Side-chain swaps in a minibinder against an Actinomycetota lipoprotein

The target is the lipoprotein with Yx(FWY)xxD motif from Actinomycetota.

Target sequence: MKRTATVVTCVAAFLFTTALTGCSSGSGDASGEGEGHGPVSSSASPSKPATVDTKSAGKLGTILVDDKGRTLYLFLADKKNKSNCSGACAKAWPPLLTKGDAKPGKGVEKKLLDTTKRSGGGTQVTYNGHPLYYYVGDSKPGQTNGQDLDQFGAEWYVLNAKGKQVGS

Starting binder sequence: NEKKKIRKLTMMLKVIIILGFDEYPESKKNEDLIKIFKGIEYYLNNGIDDEEEAIQFLKDAGEFLFNYLKELGDKELLKAIKDFIKQL

Every structure and ranking here is a computed prediction, not a laboratory measurement.

1. The swap p.Leu19Trp, in binder helix 1, ranks lower than the starting design. Leu19 rests against target Lys91 and Ala92, whereas the tryptophan candidate cannot be placed reliably on the target. The indole may be too bulky for a spot that accommodates leucine. The starting design remains the running best.

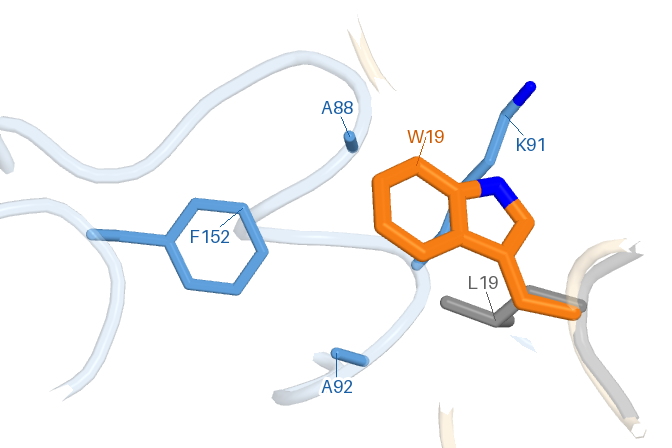
Binder p.Leu19Trp beside target Lys91 and Ala92, with the old side chain gray, the new one orange and target residues blue. These views use one predicted model apiece and draw its polar contacts as dashes; the description keeps to bonds found in a majority of the models.

2. With p.Lys38Glu in helix 3, the candidate ranks far higher and becomes the running best. Lys38 only grazes target Gly26 and Ser27, and Glu38 has no lasting partner. The binder repositions, however: its Lys8 and Asp83 gain hydrogen bonds to the backbone of target Gln147 and Phe152, respectively, and its Ala80 settles against Phe152. The charge reversal seems to act indirectly.

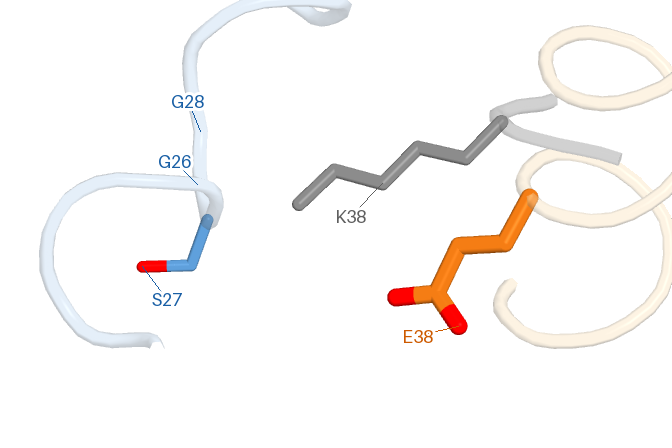
Binder p.Lys38Glu with target Gly26, Ser27 and Gly28.

3. Applying p.Asp83Arg in helix 5 gives a far lower rank than the running best. Asp83 touches target Gln151 and hydrogen-bonds to the backbone of Phe152 and Gly153, but lies near the equally negative Asp150. Arginine should relieve that repulsion, yet no dependable binding arrangement emerges. Its length, or its inability to accept hydrogen bonds as aspartate does, may outweigh the complementary charge.

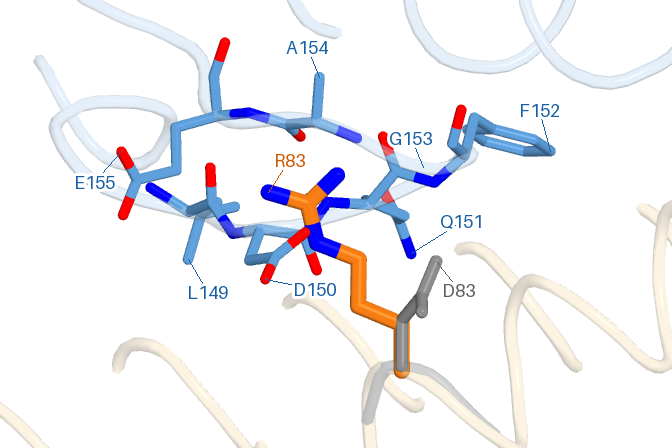
Binder p.Asp83Arg with the target stretch from Leu149 to Glu155.

4. The candidate with p.Lys8Arg, in helix 1, ranks far lower. Lys8 donates a hydrogen bond to the backbone of target Gln147; with arginine, the binder's placement is uncertain. Since both are positive, the site probably depends on the size or geometry of the lysine tip.

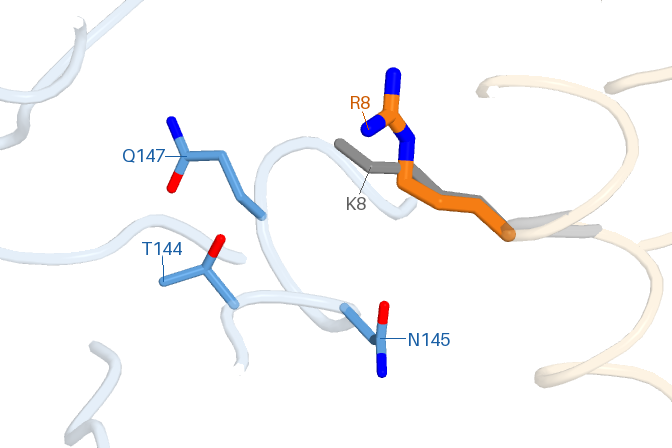
Binder p.Lys8Arg near target Thr144, Asn145 and Gln147.

5. Together, p.Met12Gln and p.Asn45Glu rank far lower. Met12, in helix 1, lies against target Gln151, while Asn45, in helix 3, has no regular contact. The new complex is too uncertain to read. Making position 12 polar could cost useful packing, but its effect cannot be separated from that of the added charge at 45.

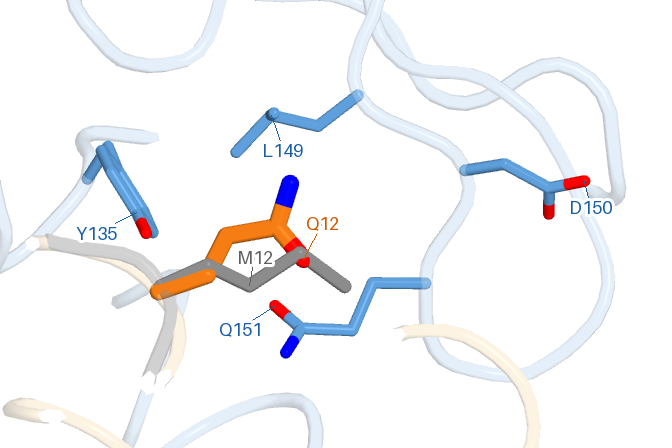
Binder p.Met12Gln among target Tyr135, Leu149, Asp150 and Gln151.

6. A far lower rank follows p.Val15Phe in helix 1. Valine nestles against target Ala92, Tyr135 and Val136, and the phenylalanine candidate finds no convincing fit. A ring in this space plausibly pushes the helix away from the target.

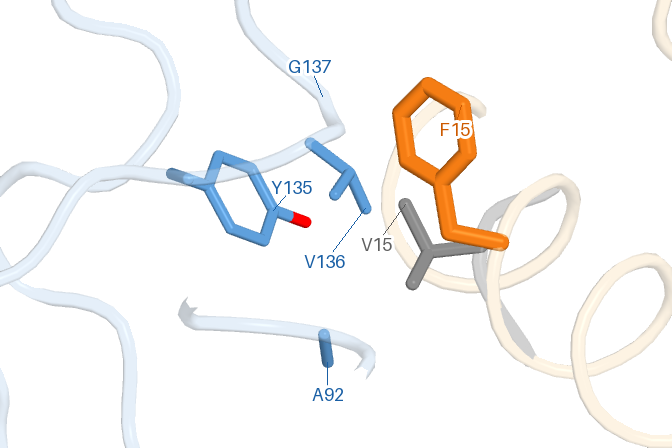
Binder p.Val15Phe with target Ala92, Tyr135, Val136 and Gly137.

7. This candidate combines p.Met12His with p.Glu76Tyr and ranks far lower. In the running best, Met12 contacts target Gln151, and Glu76, in helix 5, touches target Ala88 and hydrogen-bonds to its backbone. With rings replacing both flexible chains, the model gives no trustworthy placement. Either swap, or both, could be responsible.

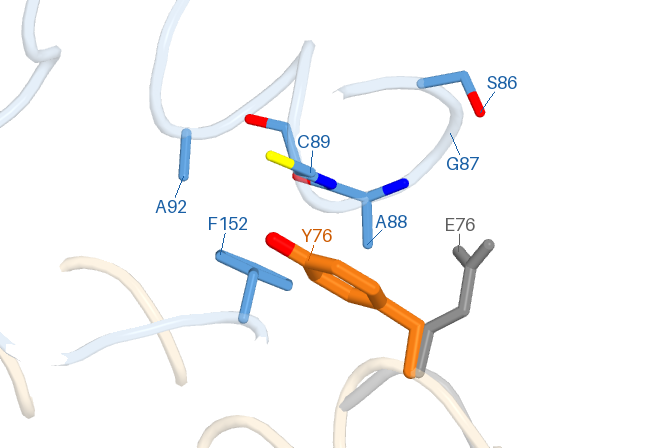
Binder p.Glu76Tyr near target Gly87, Ala88 and Phe152.

8. The swap p.Asp83Tyr ranks far lower, so the running best still carries only p.Lys38Glu. Tyrosine removes the carboxylate that bonds to the backbone of target Phe152 and Gly153, and its own contacts cannot be assigned with confidence. Taken with the arginine result, this suggests that the current arrangement relies on those hydrogen bonds.

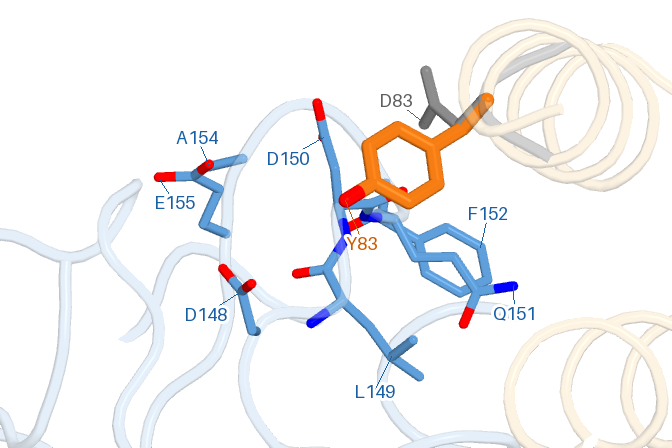
Binder p.Asp83Tyr alongside target Asp150, Gln151 and Phe152.

9. Two helix 3 swaps, p.Ile34Val and p.Gly39Glu, rank higher as a pair, and both enter the running best. Position 34 has no consistent target contact before or after. At 39, glutamate forms a salt bridge with target Arg3 where glycine had no partner, and the binder moves on the target. The charge pair is a plausible source of the gain, as is glutamate's greater preference for helices, but this candidate isolates neither swap.

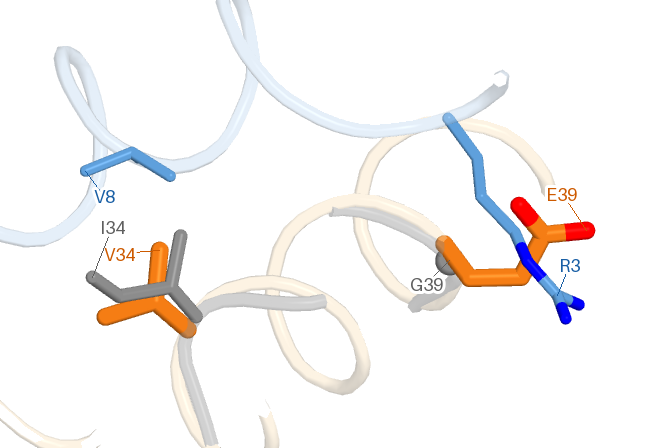
Binder p.Gly39Glu and p.Ile34Val with target Arg3 and Val8.

10. With p.Pro25Tyr in helix 2, the candidate ranks far lower. Pro25 makes no persistent contact with the target, and the tyrosine version has no reliable docked position, so contacts do not explain the drop. Proline's restricted backbone may help shape the binder here.

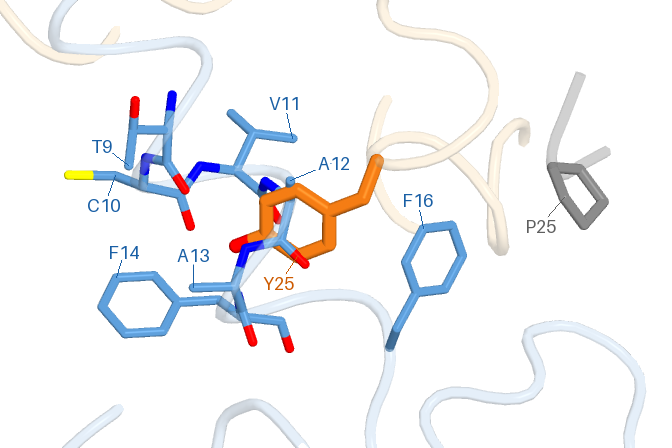
Binder p.Pro25Tyr with target residues including Cys10, Val11 and Phe14.

11. Introducing p.Met12Ser lowers the rank. Methionine now spans target Leu149 and Gln151, while serine reaches only Leu149. The binder shifts and two neighbours in helix 1 lose packing: Lys8 against target Leu149, and Met11 against target Asn145. A long, nonpolar chain at 12 appears to help seat the helix, which also fits the glutamine and histidine candidates.

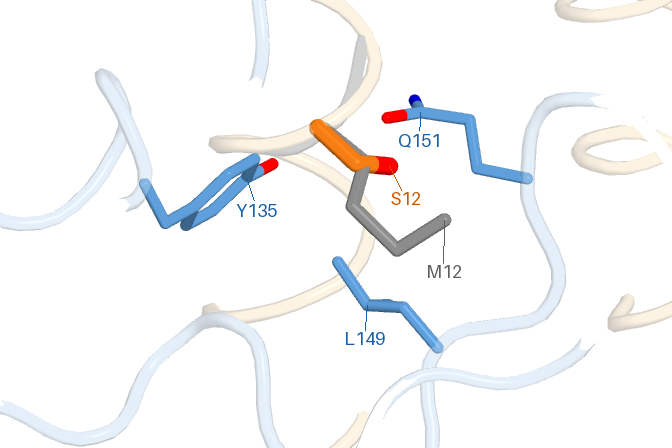
Binder p.Met12Ser beside target Tyr135, Leu149 and Gln151.

12. The swap p.Asp83Tyr, now made alongside Val34 and Glu39, ranks higher and joins the running best. In this background Asp83 only brushes target Phe152 and Gly153. Tyr83 hydrogen-bonds to target Asp150 and lies across Asp150, Gln151 and Gly153. As the binder adjusts, its Met12 gains packing against target Asp150 and a backbone hydrogen bond with Gln151. The contrast with candidate 8 probably reflects the changed seating: aspartate no longer has its hydrogen bonds to lose, and the neutral ring can cover more surface.

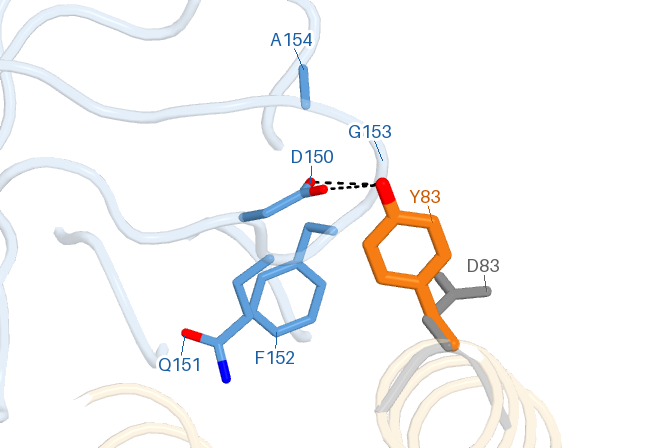
Binder p.Asp83Tyr with the target stretch from Asp150 to Ala154.

13. The candidate carrying p.Lys29Gly, in helix 2, ranks about level with the running best and is not kept. The binder shifts, but neither lysine nor glycine holds a target contact, consistent with a side chain that contributes little to the interface.

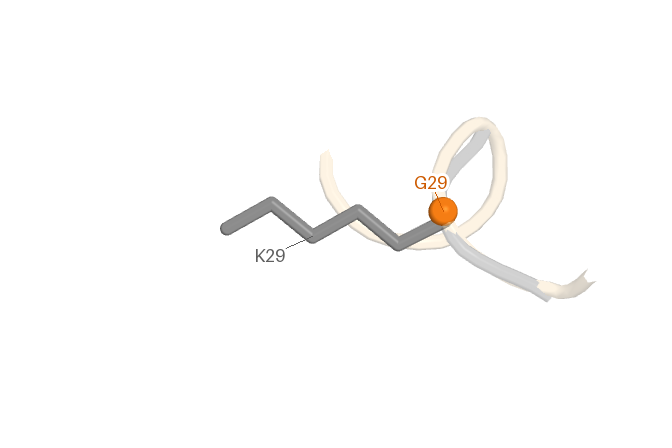
Binder p.Lys29Gly, with no target residue close enough to draw.

14. In helix 1, p.Met11Ile ranks far lower. Isoleucine retains methionine's contacts with target Tyr135 and Asn145 and adds Gly137, while binder Tyr83 gains a hydrogen bond to the backbone of target Asp150. In the shifted complex, though, binder Met12 loses its packing against target Leu149 and Asp150 and its backbone hydrogen bond with Gln151. The shorter, branched side chain seems to reseat the helix at its neighbour's expense.

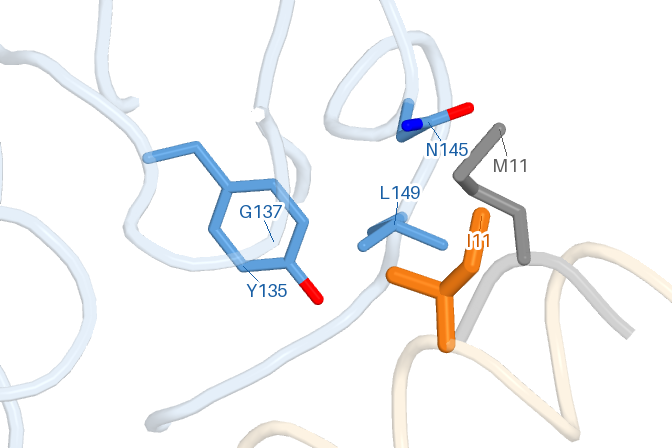
Binder p.Met11Ile among target Tyr135, Gly137, Asn145 and Leu149.

15. The reversion p.Glu39Gly ranks far lower. In the running best, Glu39 now leans on target Val7 instead of pairing with Arg3; with glycine, no credible complex is predicted. Because binder Val34 stays, this shows that Glu39 matters in its own right here. Packing or helix stability may count for more than the earlier salt bridge.

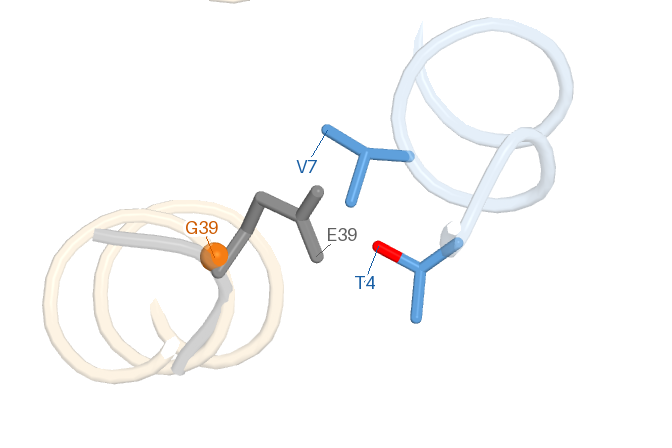
Binder p.Glu39Gly near target Thr4 and Val7.

16. The rank is essentially unchanged by p.Asn67Lys in helix 4, and the running best keeps Asn67. Neither residue engages the target steadily. Although the binder moves, the added charge appears to be tolerated away from the interface.

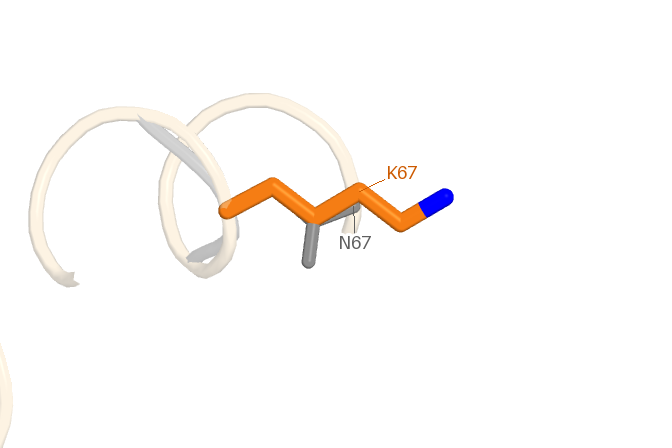
Binder p.Asn67Lys, with no target residue within drawing range.

The overall best is candidate 12, which carries p.Ile34Val, p.Lys38Glu, p.Gly39Glu and p.Asp83Tyr. It ranks far higher than the starting design, and its interface is predicted with confidence.

Final binder sequence: NEKKKIRKLTMMLKVIIILGFDEYPESKKNEDLVKIFEEIEYYLNNGIDDEEEAIQFLKDAGEFLFNYLKELGDKELLKAIKYFIKQL

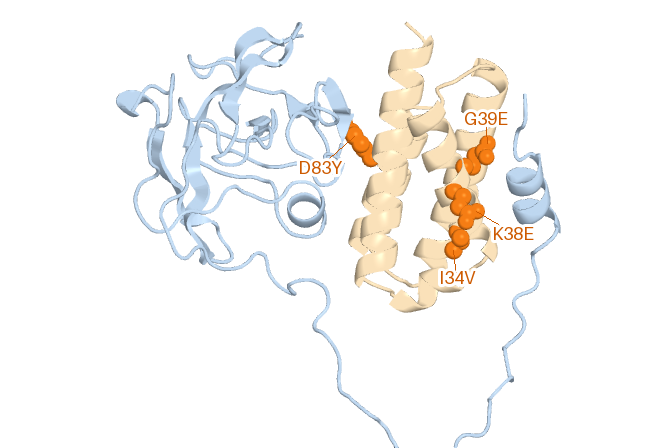
The whole final complex, with the target pale blue, the binder pale orange and side chains that differ from the start as orange spheres.

Against this target, the predictions favor an interface carried by binder helices 1 and 5. In helix 1, they favor lysine at 8, salt-bridged to target Asp148; flexible methionines at 11, against target Tyr135 and Asn145, and at 12, against Leu149 through Gln151; and modest aliphatic side chains, Val15 and Leu19, around target Ala92. Binder Glu23 pairs with target Lys91, though no swap tests it.

In helix 5, Glu76 and Gln87 hydrogen-bond to the backbone of target Ala88 and Asp150, respectively. Tyrosine at 83 is favored against target Asp150 through Gly153, but only in the background containing Val34 and Glu39. In helix 3, the predictions prefer glutamate at 39, beside target Val7, and at 38, despite its lack of a direct partner.

They disfavor aromatic bulk at binder positions 15 and 19, arginine at 8 or 83, isoleucine at 11, a short polar residue at 12, glycine at 39 and tyrosine in place of Pro25.